Replacements in a minibinder against an iron-molybdenum cofactor biosynthesis domain

The surface covered by this binder consisted of one side of a helix, the exposed edge of a neighboring strand, and a long loop near the C-terminus bearing a phenylalanine and a tyrosine. It belongs to a dinitrogenase iron-molybdenum cofactor biosynthesis domain-containing protein from Bacteroidota, and the binder was a helical design of 65 residues. All structures and effects described here came from computation, not from experiment.

Target sequence: MSKKKLAMPLENGYLAQHFGHSREFAFFEIEDNKIVKEYRQEPPPHAEGTIPRWLVQNQATDILVGGIGPKAIEILYNQGINVYVGVAVDEAVNLALDFINGDLKFGQNYCHH

Starting binder: QKLTQREKAFLNNTNFLFKFGKALGMSDEEIIAFFSQFKTAEDLFEKVESDPELLAEFRKFRAAQ

Predicted starting complex, target first:
């Protein structure tokens, strides 16, 4: 049985450029390569490490982002969560389908230092 | 030598990147530093595609997974 929970930050329904700037995350529960549930949730206020720990608490297994900081990467990596960086901007459901089909496209800037 | 779309997804998966870096003997800090030198995904792909030893190590590690 293959179960995944895909999370992504949104801005106006599209993948947000900055992991920490988003006021809304989409979550897709995926079973056997099918979306079985989609929901949205407001993340906690941005502070170092807060949003990554919240994603762990929500049992995210896979995360799509444009840019993300090294502290967030470290926290998520230590929990065994797959974080895909530099993902091209698209609508949430299109990204979820691309993820399922192994067709994710990359083209955004990574974490900016 | 060009990367396939699936190979590109693995290179942009941080969990995979850390596992690969550790297989090469790198510390967490060295892995983060390596990834941080690239501004875009395309820069990372160009680095791997232009370095035959790195590309070969990546494909070897991926096949062993």
């Amino acid at each position: 049985m293959s179960k995944k929970k895909l999370a992504m930050p949104l801005e106006n329904g599209y993948l947000a450029q900055h992991f920490g700037h988003s006021r809304e995350f989409a979550f897709f529960e995926i079973e056997d390569n099918k979306i079985v549930k989609e929901y949205r949730q407001e993340p906690p206020p941005h502070a170092e490490g807060t949003i990554p720990r919240w994603l762990v608490q929500n049992q995210a297994t896979d995360i799509l982002v444009g840019g993300i900081g090294p502290k967030a990467i470290e926290i998520l990596y230590n929990q065994g969560i797959n974080v895909y960086v530099g993902v091209a901007v698209d609508e949430a459901v299109n990204l979820a389908l691309d993820f399922i089909n192994g067709d994710l496209k990359f083209g955004q800037n990574y974490c900016h230092h | 030598q060009k990367l396939t779309q699936r190979e590109k997804a693995f290179l942009n998966n941080t969990n995979f990147l850390f596992k690969f870096g550790k297989a090469l003997g790198m510390s967490d800090e060295e892995i983060i530093a390596f990834f941080s030198q690239f501004k875009t995904a395309e820069d990372l792909f160009e680095k791997v595609e232009s370095d035959p030893e790195l590309l070969a190590e990546f494909r070897k590690f991926r096949a062993a997974q």

At the start, binder residues 12 to 15 ran along the target strand from N82 to V85, binder F18 lay against the target helix, and the binder stretch from F35 to F45 gathered around F106 and Y110 of the target loop. Throughout, residues numbered below 60 are the binder's and those from 70 up are the target's. Each mutant was made from the current lead, the best design up to that point, and compared with it.

The first mutant was A9I, in helix 1, where the alanine touched only target F106. With this replacement, the predicted verdict for binding was a large improvement. The isoleucine kept F106 and also reached Y84, G102, D103 and L104, so it probably filled a space between strand and loop that a methyl group had left open. A9I became the current lead.

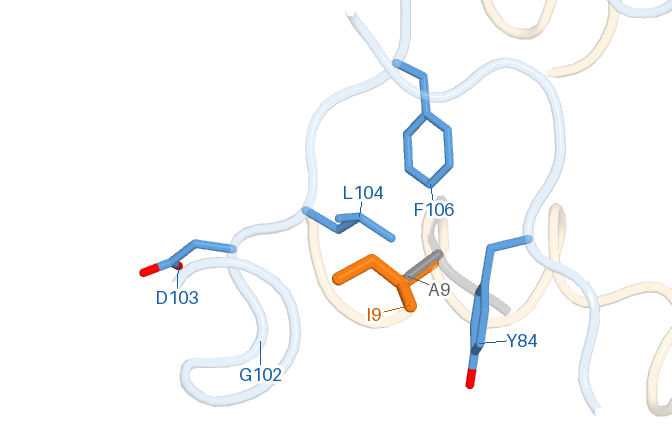
A9I, with the old side chain in gray, the new one in orange, and target Y84, G102, D103, L104 and F106 in blue. The close-ups each come from a single predicted structure, whose polar contacts are dashed; the description keeps to bonds found in a majority of the models.

A41S added a hydroxyl to a helix 4 alanine that rested on target F106 and Y110. This mutant was expected to bind far more weakly than the current lead. The serine only grazed its target neighbors, and binder N12 lost its hydrogen bond to Y110. A polar group was probably a poor match for this snug aromatic site.

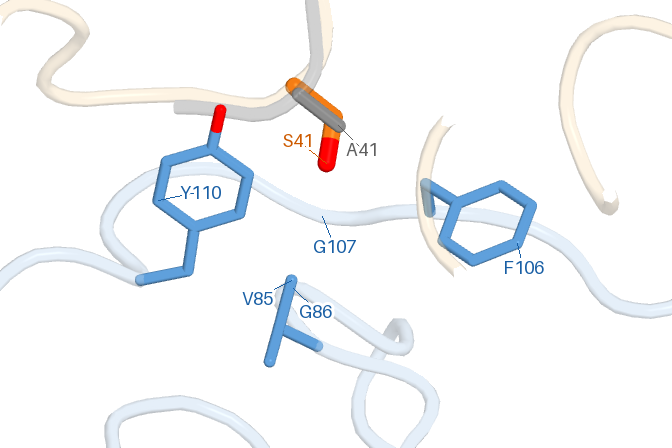
A41S beside target V85, G86, F106, G107 and Y110.

L44Q, one turn along the same helix, replaced a leucine that leaned on target Y110. Predicted binding deteriorated sharply. Glutamine made only marginal contact with the tyrosine, which suggests that an amide could not stand in for leucine's nonpolar surface.

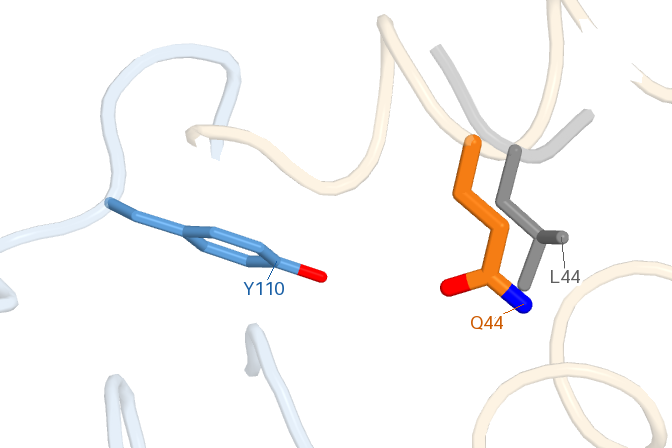
L44Q beside target Y110.

R6I/N15Q/A41F changed an arginine that brushed target N101 and G102, an asparagine hydrogen-bonded to N82, and the alanine on F106 and Y110. It showed much poorer computed binding. The binder could not be placed reliably, so there were no new contacts to read. Crowding by a ring at position 41 was plausible, but could not be separated from the other replacements.

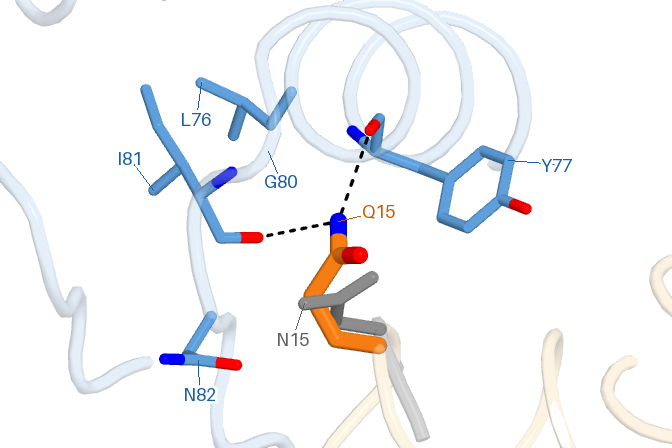
N15Q with target L76, Y77, G80, I81 and N82.

T40I altered the loop before helix 4, where the threonine lightly touched target Q108, N109 and Y110. The replacement greatly weakened modelled binding. Isoleucine found no stable partner, and the binder shifted, losing the packing of I9 on L104, N13 on N82 and T14 on I73. A threonine just ahead of a helix often caps it with its hydroxyl, so its role here may have been structural.

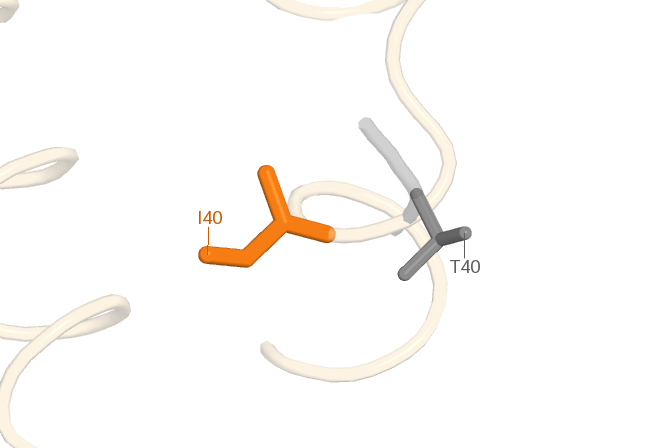
T40I, with the old binder laid onto the new pose and no target residue close enough to draw.

F18R replaced the helix 2 ring that lay on target I73 and Y77. For predicted binding, it was very harmful. Arginine stayed against Y77 and hydrogen-bonded to its backbone, but no longer reached I73. The new bond apparently did not make up for losing an aromatic ring on this hydrophobic patch.

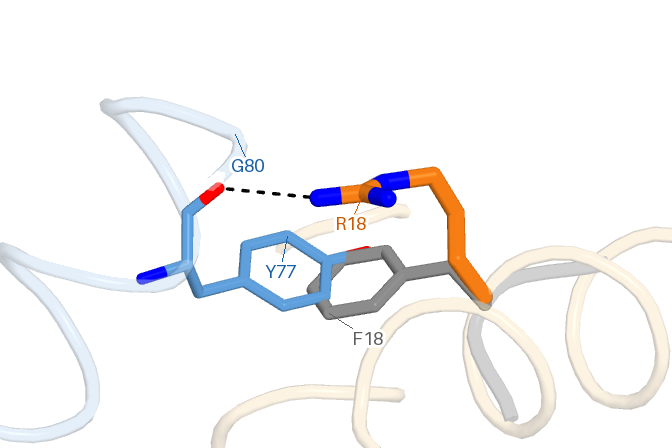
F18R near target Y77 and G80, with the old binder laid onto the new pose.

N15Q/A41V/L44R changed the asparagine on target N82, the alanine on F106 and Y110, and the leucine on Y110. The computed verdict was a severe impairment. Q15 hydrogen-bonded to the backbone of Y77 and I81, but neither V41 nor R44 touched Y110, and N12 lost its bond to that tyrosine. Losing hold of Y110 was the likeliest cause, in line with the single mutants at 41 and 44.

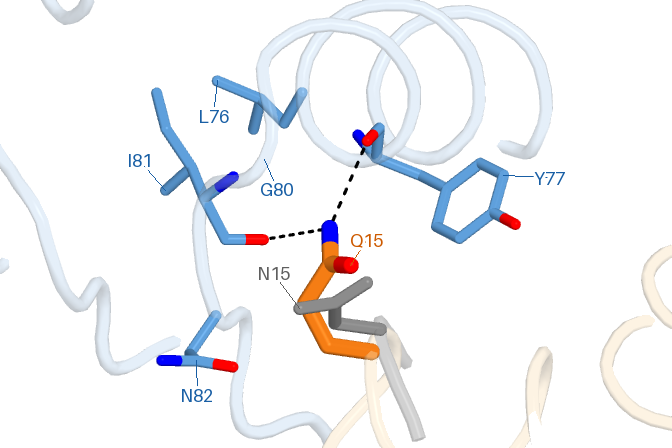
N15Q among target L76, Y77, G80, I81 and N82.

F10A/N15R/E46K combined another replacement of the asparagine on target N82 with changes in helices 1 and 4, at positions with no lasting target contact. This mutant was expected to bind more tightly than the current lead. R15 gave up the hydrogen bond and lay across Y77, G80 and N82, while A10 and K46 stayed out of the interface. The arginine's reach may have helped, but none of the three was tested alone. All were carried forward alongside A9I.

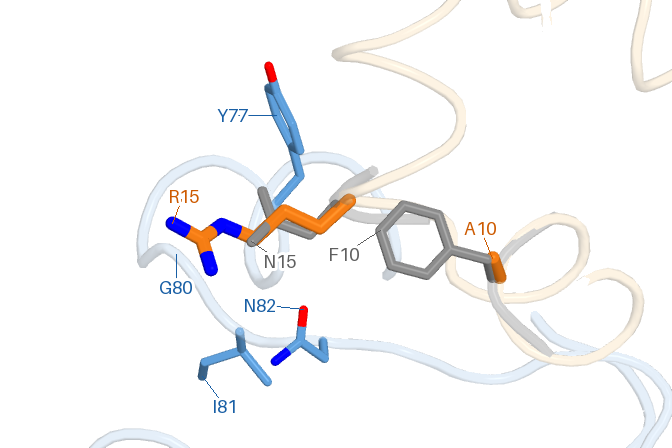
N15R and F10A, with target Y77, G80, I81 and N82.

I9M/N13L/F18Q changed the isoleucine between target strand and loop, a loop asparagine hydrogen-bonded to N82 and Y84, and the ring on I73 and Y77. Binding was predicted to deteriorate greatly. The binder took a different pose, with M9 just skimming L104 and F106, Q18 on Y77, and L13 against I73 and V85, its backbone paired with V83. Removing polar and nonpolar anchors together probably left too little to hold the original arrangement.

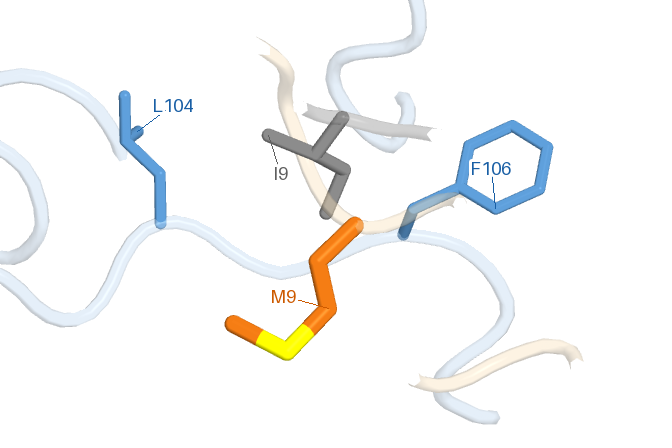
I9M near target L104 and F106, with the old binder laid onto the new pose.

Q5K replaced a helix 1 glutamine that hydrogen-bonded to the backbone of target L104. The mutant showed essentially unchanged predicted binding. Lysine formed a salt bridge with D103 instead, apparently an even trade of polar contacts, and the current lead kept Q5.

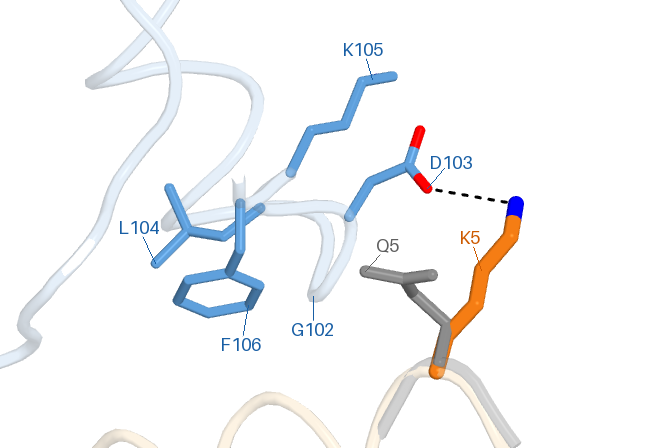
Q5K beside the target stretch from G102 to F106.

K19A shortened a helix 2 lysine that had no persistent contact with the target. It strengthened modelled binding. The alanine made no steady contact either, but the bonding along the strand rearranged: T14 gained hydrogen bonds to N82 and N12 changed how it bonded to the V85 backbone, while I9 and N13 each lost an interaction with Y84. These mixed changes did not clearly explain the gain. K19A joined the current lead.

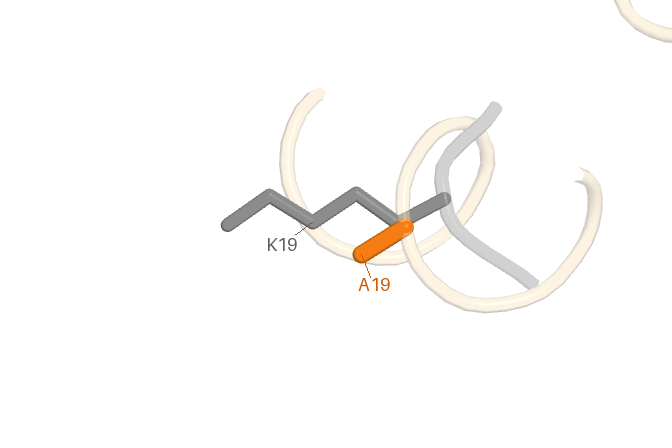
K19A, with no target residue near enough to be drawn.

T40V swapped the hydroxyl of the loop threonine, now resting on target N109, for a methyl group. For predicted binding, this was highly detrimental. The binder adopted another pose, which put V40 against Y77 and G80. Valine is nearly the same shape as threonine, so this result and T40I both pointed to the hydroxyl as the feature that mattered.

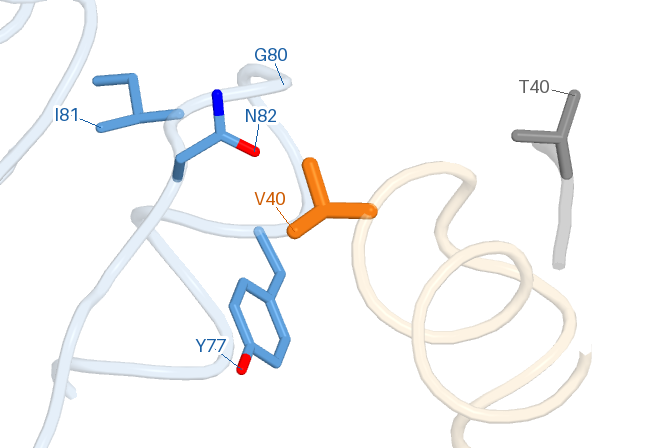
T40V with target Y77, G80, I81 and N82, the old binder laid onto the new pose.

Q5K/R6L/F58V replaced the residues hydrogen-bonded to the backbone of target L104 and N101, plus a helix 5 phenylalanine outside the interface. The predicted verdict was an impairment. K5 again paired with D103, L6 only brushed G102, and V58 had no steady target contact. Since Q5K had been neutral in an earlier lead, the lost R6 bond or altered packing within the binder at 58 seemed more likely to be responsible.

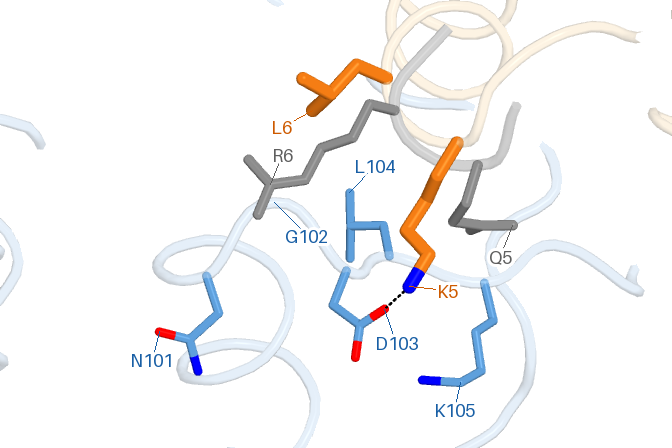
Q5K and R6L along the target stretch from N101 to K105.

R6Y/F35L/F38L changed the same arginine and two phenylalanines. F35, in helix 3, touched target I73, V85, Y110 and H112, while F38, in the following loop, lay on Y110 and bonded to H112 through its backbone. This mutant was expected to bind much more weakly. Y6 rested on G102, L35 retained only I73, and L38 had no stable contact. The leucines were probably too small to enclose Y110 as the rings had, although R6Y may have contributed.

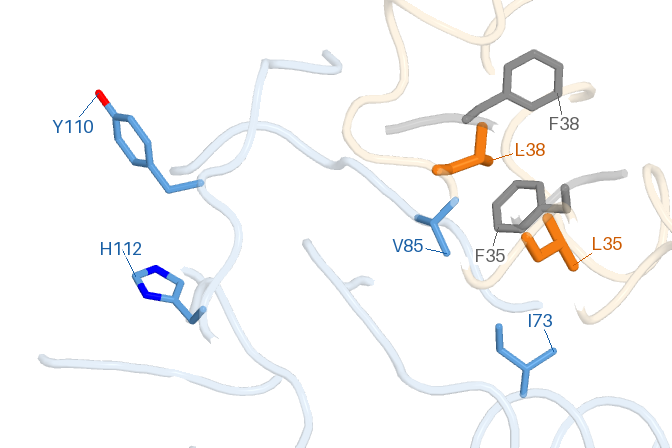
F35L and F38L with target I73, V85, Y110 and H112.

A41L put a larger nonpolar side chain in place of the alanine on target F106 and Y110. Computed binding deteriorated markedly. Leucine touched both rings as well as V85 and G86, but binder F45 came off F106 and N12 lost its hydrogen bond to Y110. The extra bulk seems to have won contacts at its neighbors' expense. Taken with A41S, this suggested a site for something both small and nonpolar.

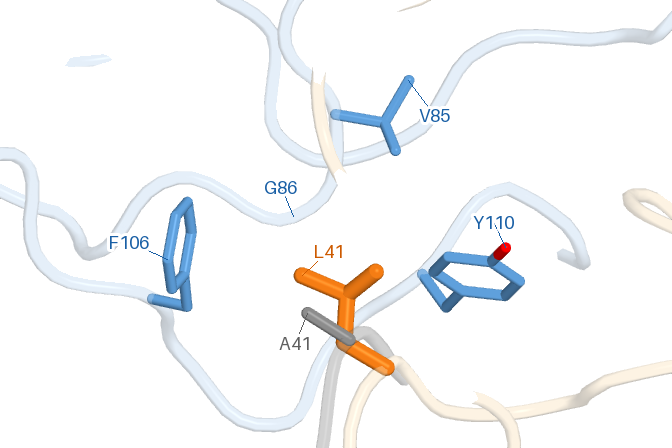
A41L beside target V85, G86, F106 and Y110.

R15P, near the start of helix 2, replaced an arginine that hydrogen-bonded to the backbone of target G80 and, through its own backbone, to N82. It substantially weakened predicted binding. Proline still lay against N82 but made neither bond, and R6 lost its bond to N101. Proline has no backbone NH and no polar side chain, which probably suited it poorly to this polar spot.

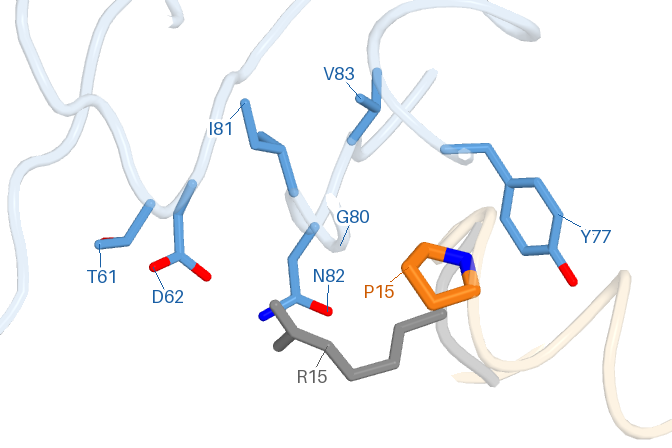
R15P with target residues including Y77, G80, I81, N82 and V83.

F18D put a carboxylate in place of the ring resting on target Y77. For modelled binding, it was very damaging. Aspartate touched Y77 and hydrogen-bonded to it, but T14 lost its bonds to N82 and R6 its bond to N101. With both charges now having fared badly at 18, the position appeared to prefer a hydrophobic ring to an added hydrogen bond.

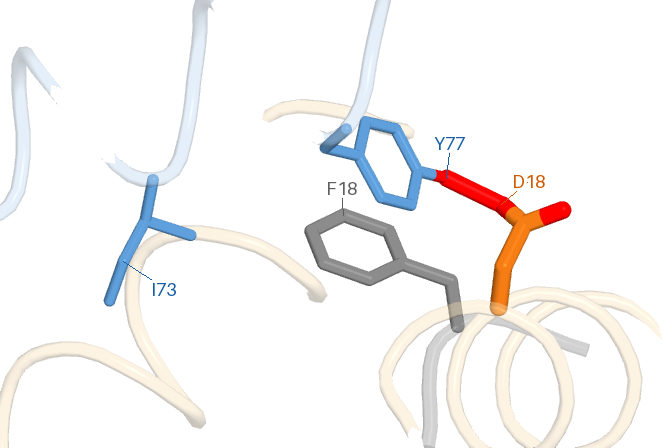
F18D beside target I73 and Y77.

K8S shortened a helix 1 lysine that only grazed target F106. The computed verdict was no real change. Serine touched F106 just as lightly, and Q5 lost its bond to L104 at no evident cost, suggesting that neither contact carried much weight. The replacement was not kept.

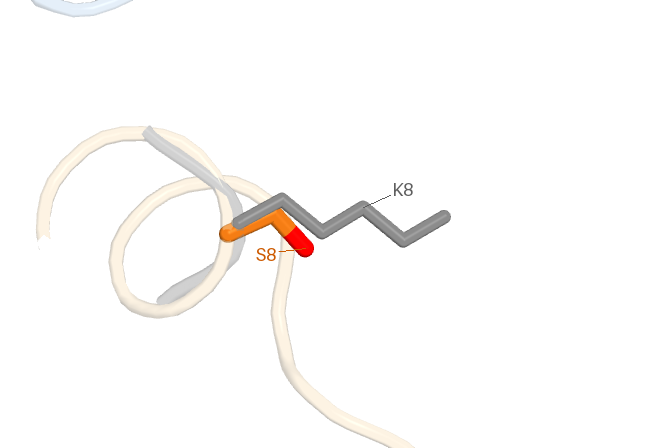
K8S, with no target residue close enough to appear.

R6H/T14S/F18I changed the arginine bonded to target N101, the threonine bonded to N82 and V83, and the ring on Y77. This mutant was expected to bind more weakly than the current lead. H6 merely brushed G102, S14 held V83 but not N82, and I18 still lay on Y77. R15 also lost its backbone bond to N82. Sparser hydrogen bonding may explain the decline, which could not be assigned to any one replacement.

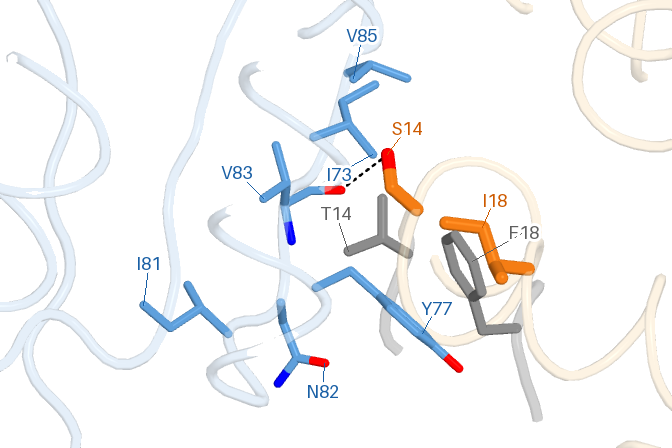
T14S and F18I with target I73, Y77, I81, N82, V83 and V85.

The best design overall was therefore A9I/F10A/N15R/K19A/E46K. It was predicted to bind far better than the starting binder, and its interface was modelled with confidence.

Final binder: QKLTQREKIALNNTRFLFAFGKALGMSDEEIIAFFSQFKTAEDLFKKVESDPELLAEFRKFRAAQ

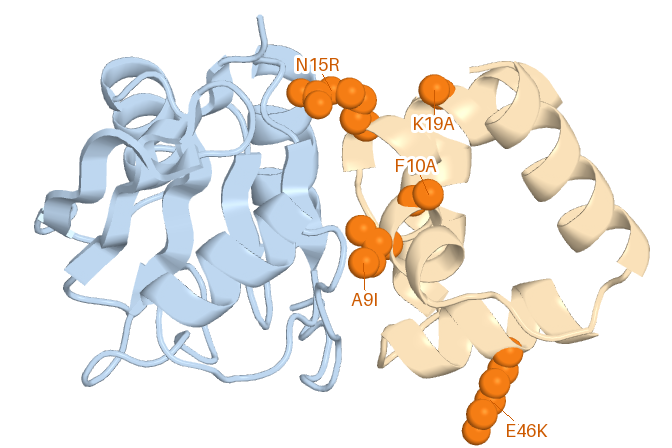
The whole final complex, with the target in pale blue, the binder in pale orange, and side chains that differ from the start as orange spheres.

Against this target, the predictions favored a close hydrophobic fit around F106 and Y110. Isoleucine at binder position 9, against F106 and the loop before it, gave the only large gain from a single step. Position 41 did best as alanine, with both serine and leucine far behind, and 44 did much better as leucine than as glutamine. Phenylalanines at 35, 38 and 45 completed the cluster, though 35 and 38 were only changed together and 45 never was. On the target helix, phenylalanine at 18 was the preferred partner for Y77.

Along the target strand from N82 to V85, the predictions favored hydrogen bonding from binder N12, N13, T14 and R15, much of it involving backbone atoms, although the evidence for the individual side chains came from contacts and combined mutants. The same caution applied to keeping arginine at 6. Positions 5 and 8 tolerated the polar replacements tried, and alanine did better than lysine at 19 without any steady target contact. The changes to avoid, by these predictions, were a charge at 18, proline at 15, loss of the threonine hydroxyl at 40, added bulk at 41, and polar side chains at 41 or 44.